# Side-chain edits at the interface of a minibinder and a YhbY family protein

The target was a YhbY family RNA-binding protein from a Candidatus Bathyarchaeota archaeon.

Target sequence: MKKRTVRKTRRSQTGVEKPAVRIGKKGATDSVMKEIFKHLDKEETVKVKILRTALVDEGAENIAHKVAAATGAKIVQIRGHTFTLYLPKTAKKVFIRRSAE

Starting binder sequence: SRERRRRIARQVARVFGSGKVSYAKGKYVIEELIRELDKEYSRELLEAMRRYYQRQPDKNIFSIANRILIEDQLKALQ

All structures and effects on binding described here were computed, and none was measured.

## Binder helix 4 and the target's C-terminal segment

The first step applied K27Q, L46E and I68W to the starting binder, the initial baseline. Binder K27 had rested against target R98, and I68 against target M33, K34 and F37, while L46 had no regular partner. When these edits were introduced, predicted binding was greatly weakened. The variant could not be placed reliably. Tryptophan may have been too large for the site, although the three effects were inseparable.

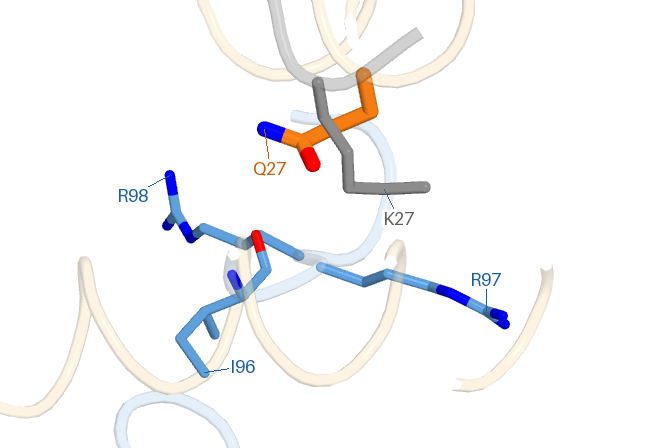
K27Q overlaid on the baseline pose near target I96, R97 and R98, with the old side chain gray, the new one orange and target residues blue. Only one of the repeated predictions is pictured each time, with dashes for its possible hydrogen bonds; the text counts only contacts that most of the models share.

The next step paired A24I with F62D. Binder A24 had no lasting contact, whereas F62 covered target A69 and A70. The variant's predicted affinity was far lower than the baseline's, and its position was uncertain. A charged aspartate would plausibly be a poor replacement for a ring lying over nonpolar alanines.

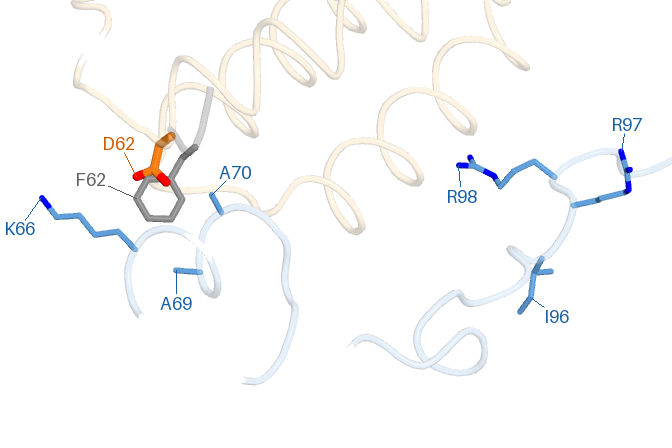
F62D with target K66, A69 and A70.

Y23K and M49Y changed binder residues in helices 2 and 3, neither in sustained contact with the target. With these edits, computed binding came out weaker than for the baseline. No dependable arrangement emerged, and the contacts did not explain the loss.

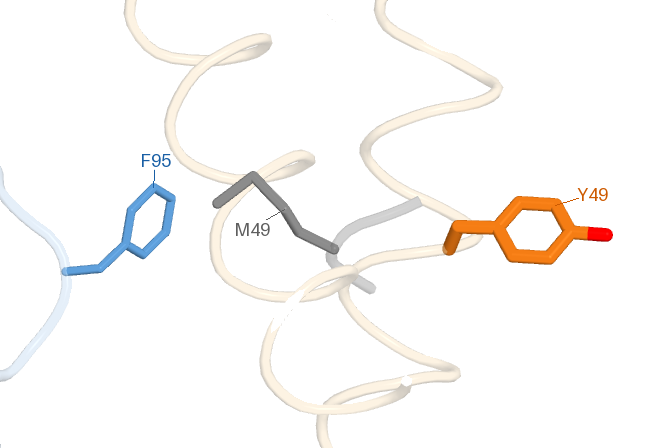
M49Y overlaid on the baseline pose, with target F95.

L46I and I70R likewise replaced binder residues without regular target partners. The binder bearing them was predicted to engage the target far less tightly than the baseline did. Its placement was unresolved, and any cause, such as arginine disturbing the binder's own packing, remained conjecture.

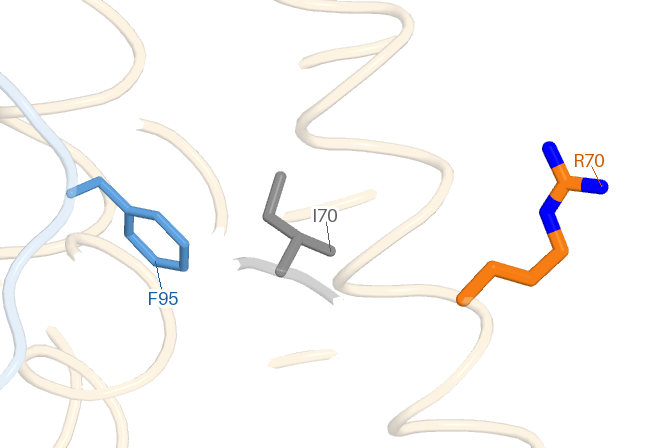
I70R overlaid on the baseline pose, with target F95.

Y41F, F62M and N66F came next. Binder Y41 had grazed target V94 and F95, F62 had covered target A69 and A70, and N66 had touched target I96. The edits sharply reduced predicted binding and left no well-defined complex. Flexible methionine may have covered the alanines less well than a flat ring, or position 66 may have become too bulky.

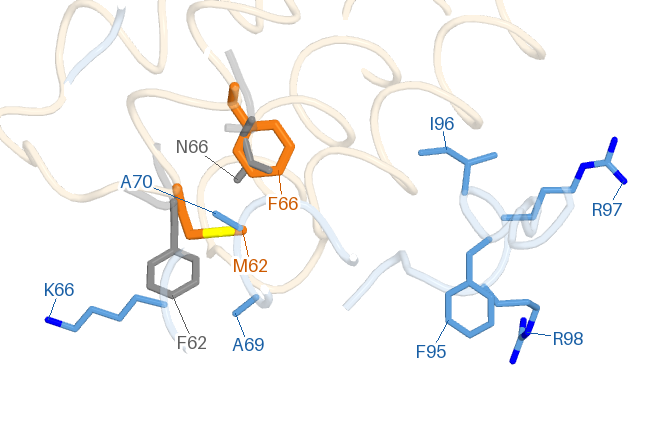
F62M and N66F with target A69, A70, F95 and I96.

## Binder helices 2 and 4 around target F37 and A70

A24R and D72H altered binder positions that made no persistent target contact. For this variant, predicted affinity declined, and the binding geometry was uncertain. Both edits made the binder's charge more positive, which might disfavor a basic target, but no contact confirmed this.

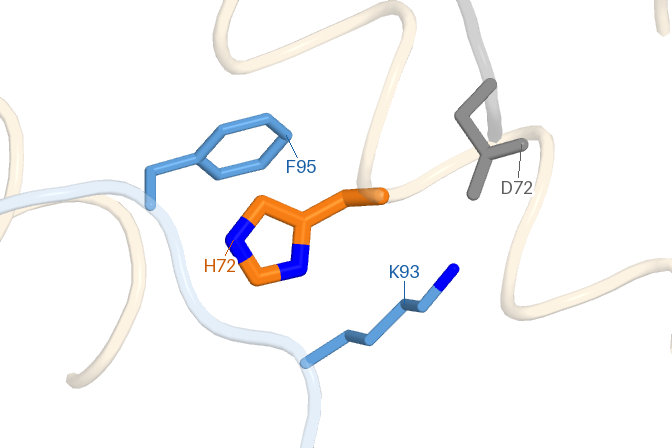
D72H overlaid on the baseline pose, with target K93 and F95.

The following step combined K27F, N66Y and L69I. Binder K27 had met target R98, N66 target I96, and L69 target F37 and F95. When the edits entered the baseline, modelled binding was much weakened, with no trustworthy placement. A ring at position 66 was again a possible burden, as was the branching of isoleucine beside the target's phenylalanines.

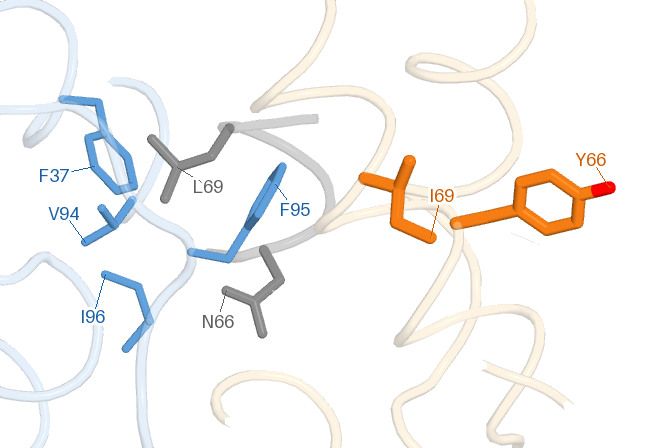
N66Y and L69I overlaid on the baseline pose, with target F37, F95 and I96.

I61V and I64F changed neighbors on helix 4. Binder I61 had nestled among target A28, M33, V67 and A70, and I64 against target T29, D30 and M33. Predicted affinity was lower than the baseline's, and the new contacts could not be established. Valine may have underfilled its hydrophobic site, or phenylalanine crowded the adjoining one.

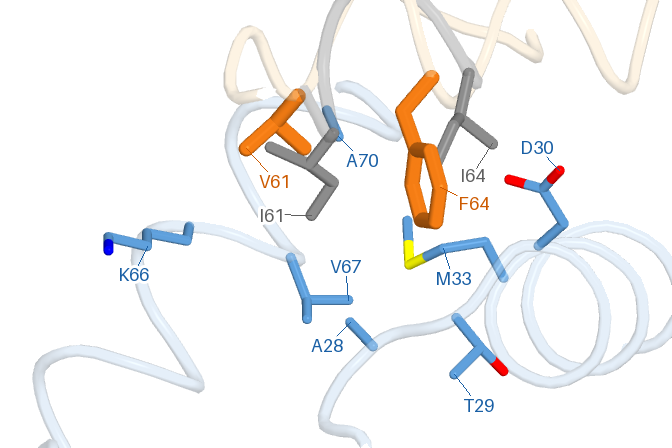
I61V and I64F with target A28, T29, D30, M33, V67 and A70.

S18D and N66G were then applied, still to the starting binder. Its S18 lay in a loop without a regular target partner, and its N66 touched target I96. With these edits, predicted binding came out far stronger, and the variant became the baseline.

Neither new residue kept up a target contact, but the binder sat differently. Its F62, I64, A65 and I68 retained their partners, while K27 left target R98. Binder A24 now formed a backbone hydrogen bond with target T71 and touched target L87. Removing the side chain at position 66 may have permitted this shift, consistent with the poor results for rings there, although S18D could also have contributed.

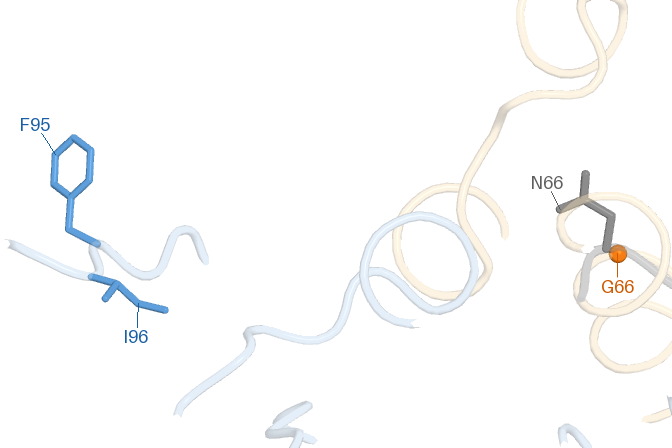
N66G with target F95 and I96.

K27Y and A65W were tried on this baseline, in which binder K27 had no fixed partner and A65 lay against target F37 and A70. The resulting binder was expected to engage the target far less tightly. It adopted no clear position, perhaps because tryptophan could not fit where a methyl group had allowed close approach.

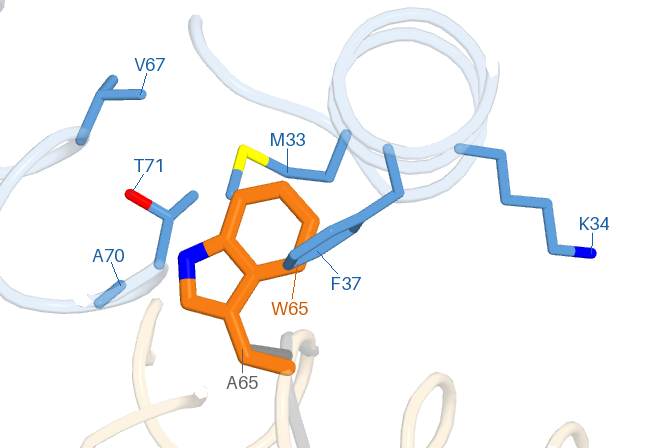
A65W overlaid on the baseline pose, with target M33, F37 and A70.

## The target helix from D30 to F37

S63Y and I68N both fell in helix 4, where binder S63 lacked a stable contact and I68 lay across target M33, K34 and F37. The pair greatly reduced predicted binding. Binder Y63 found no partner, and N68 kept target K34 and F37 but lost M33. A polar amide probably suited this largely nonpolar patch poorly, and a new salt bridge from binder K27 to target D41 did not compensate.

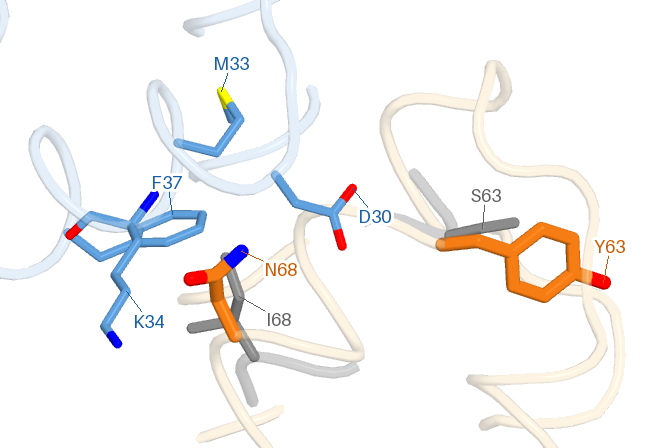
I68N and S63Y with target D30, M33, K34 and F37.

S22V was combined with I64H. Binder S22 had only brushed target A69 through G72, while I64 leaned on target T29, D30 and M33. Computed affinity declined steeply, and the complex was poorly defined. Histidine may have fitted badly at position 64, though an effect of valine on the binder's loop was also possible.

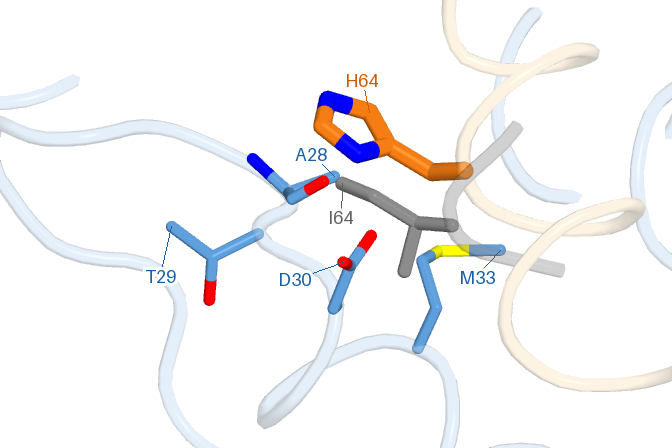
I64H with target A28, T29, D30 and M33.

A24G and E40A both shortened side chains. Binder A24 had bonded to the backbone of target T71 and touched target L87, whereas E40 had no consistent partner. When these edits were introduced, predicted binding was severely weakened, leaving the geometry in doubt. Glycine can make the same backbone bond, but its flexibility and missing methyl group may have loosened this region.

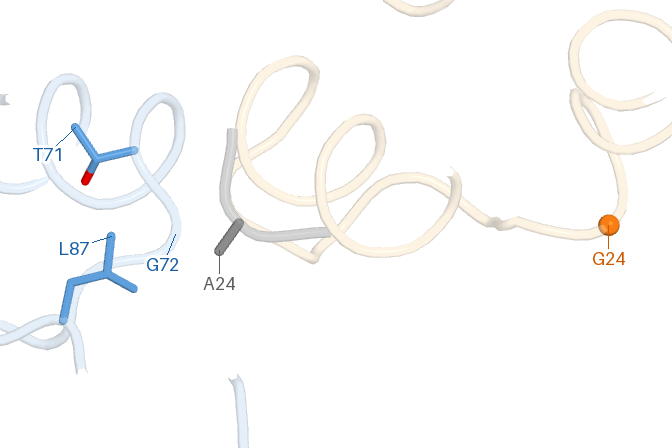
A24G overlaid on the baseline pose, with target T71, G72 and L87.

L33V, I64F and I68N followed. Binder L33 had no regular target contact, while the two isoleucines together covered target T29, D30, M33, K34 and F37. The variant's modelled affinity was far below the baseline's, with no reliable placement. I64F and I68N had each appeared in an earlier loss, suggesting a poor match to this surface, but neither was tested alone.

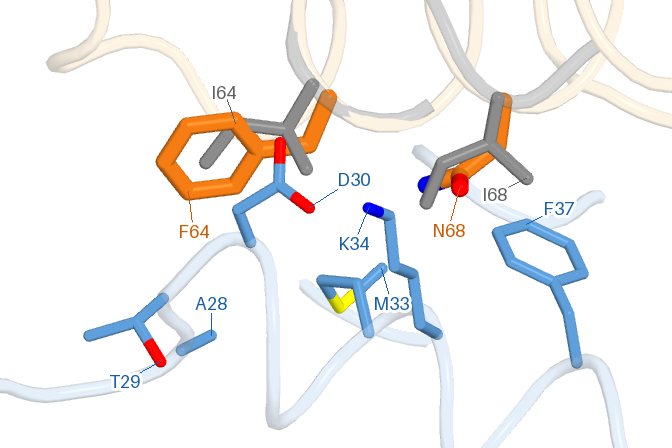
I68N and I64F overlaid on the baseline pose, with target D30, M33, K34 and F37.

## Binder helix 2 and the surface around target T71

A24K, F62P and I68F all replaced contacting residues. Binder A24 had met target T71 and L87, F62 target A69 and A70, and I68 target M33, K34 and F37. With these edits, predicted binding came out far weaker than for the baseline, and the new contacts were indeterminate. Proline removed the aromatic cover and may have distorted helix 4, although either accompanying edit could also have been costly.

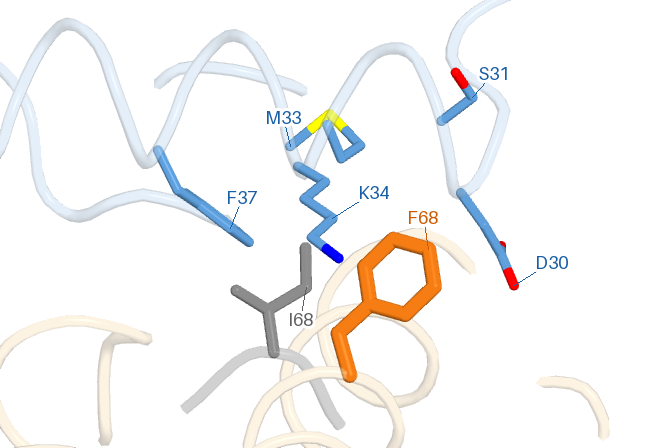
I68F with target M33, K34 and F37.

The next step brought together A24Y, R50L and I64T. Binder A24 had met target T71 and L87, I64 had met target T29, D30 and M33, and R50 had no lasting partner. The binder bearing these edits was predicted to engage the target more tightly, and it became the baseline.

Binder Y24 kept the backbone bond to target T71, lay against target F37, L40, D41 and L87, and formed hydrogen bonds to D41 and the backbone of F37. Nearby, binder Y23 gained a backbone bond to target T71, K25 reached target F95, and Y28 reached target A91. Binder L50 had no regular contact, T64 touched only target D30, and A65 and I68 lost target F37 and M33, respectively. Tyrosine seemed the likeliest source of the gain, its ring suiting the nonpolar surface and its hydroxyl the polar groups, but its contribution was not isolated.

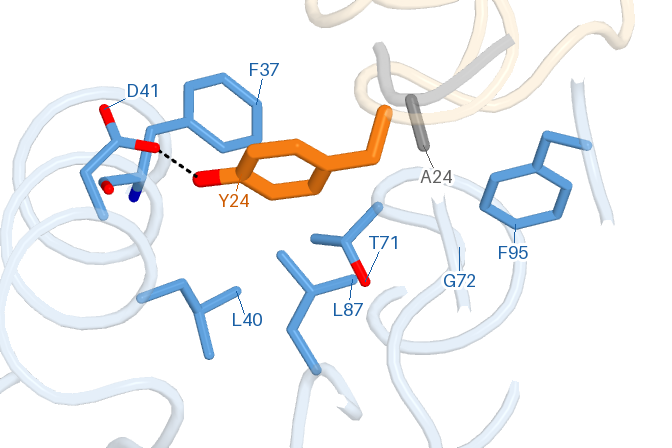
A24Y with target F37, L40, D41, T71 and L87.

E32H was then paired with the reversion L50R. Binder E32 had rested on target I96, and L50 had no sustained contact. The edits boosted predicted binding, and both were carried forward. Binder H32 still touched target I96, R50 found no partner, and binder R35 no longer lay close to the like-charged target K92. Relief of that repulsion may have helped, as may replacing a carboxylate beside isoleucine, but the reversion's share was unknown.

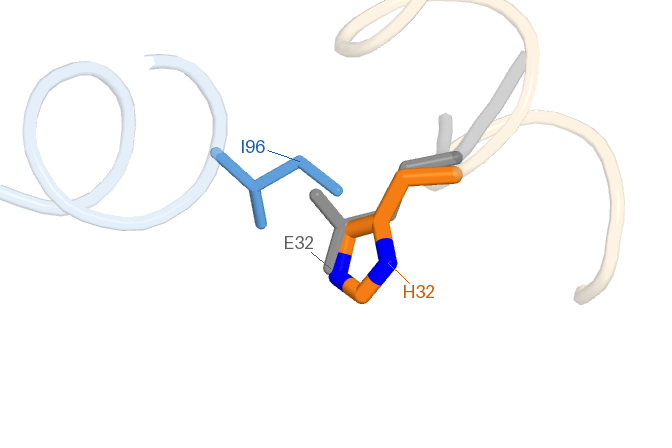
E32H with target I96.

Y24E and T64G were applied to this baseline. Binder Y24 had engaged target F37, L40, D41, T71 and L87, and T64 had touched target D30. For this variant, predicted affinity declined sharply, and no credible arrangement was found. Glutamate probably forfeited the ring's packing and was repelled by target D41, while glycine may have destabilized helix 4.

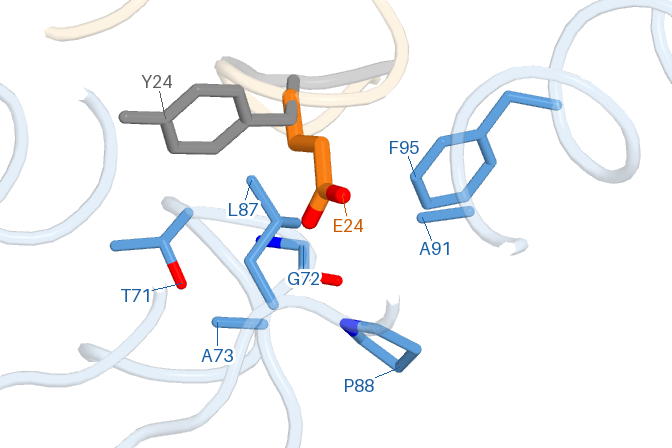
Y24E overlaid on the baseline pose, with target T71, L87 and F95.

## The interface as a whole

The best design carried S18D, A24Y, E32H, I64T and N66G. It was predicted to bind far more strongly than the starting binder, through a confidently modelled interface.

Final binder sequence: SRERRRRIARQVARVFGDGKVSYYKGKYVIEHLIRELDKEYSRELLEAMRRYYQRQPDKNIFSTAGRILIEDQLKALQ

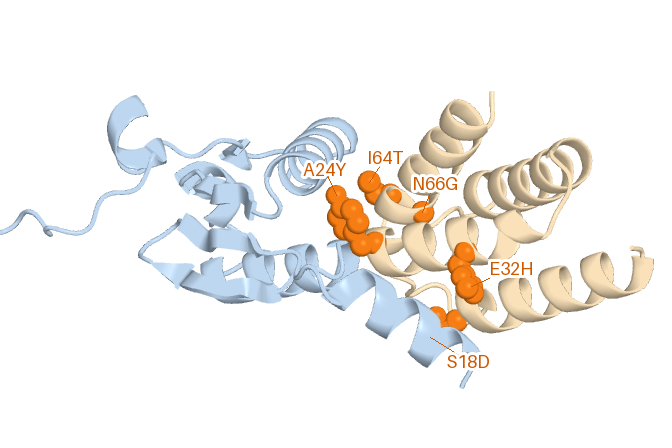
The final complex, with the target pale blue, the binder pale orange and side chains that differ from the start shown as orange spheres.

The predictions favored a binder that held the target with both helix 2 and helix 4. In helix 2, Y23 and Y24 bonded to the target backbone around T71, and tyrosine at position 24 combined aromatic packing with a hydrogen bond to target D41. Binder K25, Y28, V29 and H32 lined the target's C-terminal helix. In helix 4, the favored residues were hydrophobic I61 near target M33 and V67, aromatic F62 over target A69 and A70, and aliphatic I68 against target K34 and F37. Target D30 was met by binder T64 and by a salt bridge from binder R67. Small residues were preferred at binder positions 65 and 66.

Because every step combined edits, these preferences remained inferences. Within that limit, the predictions argued against bulky rings at binder positions 64, 65, 66 and 68, asparagine at 68, loss of the ring at 62, and glycine or a charged side chain at 24.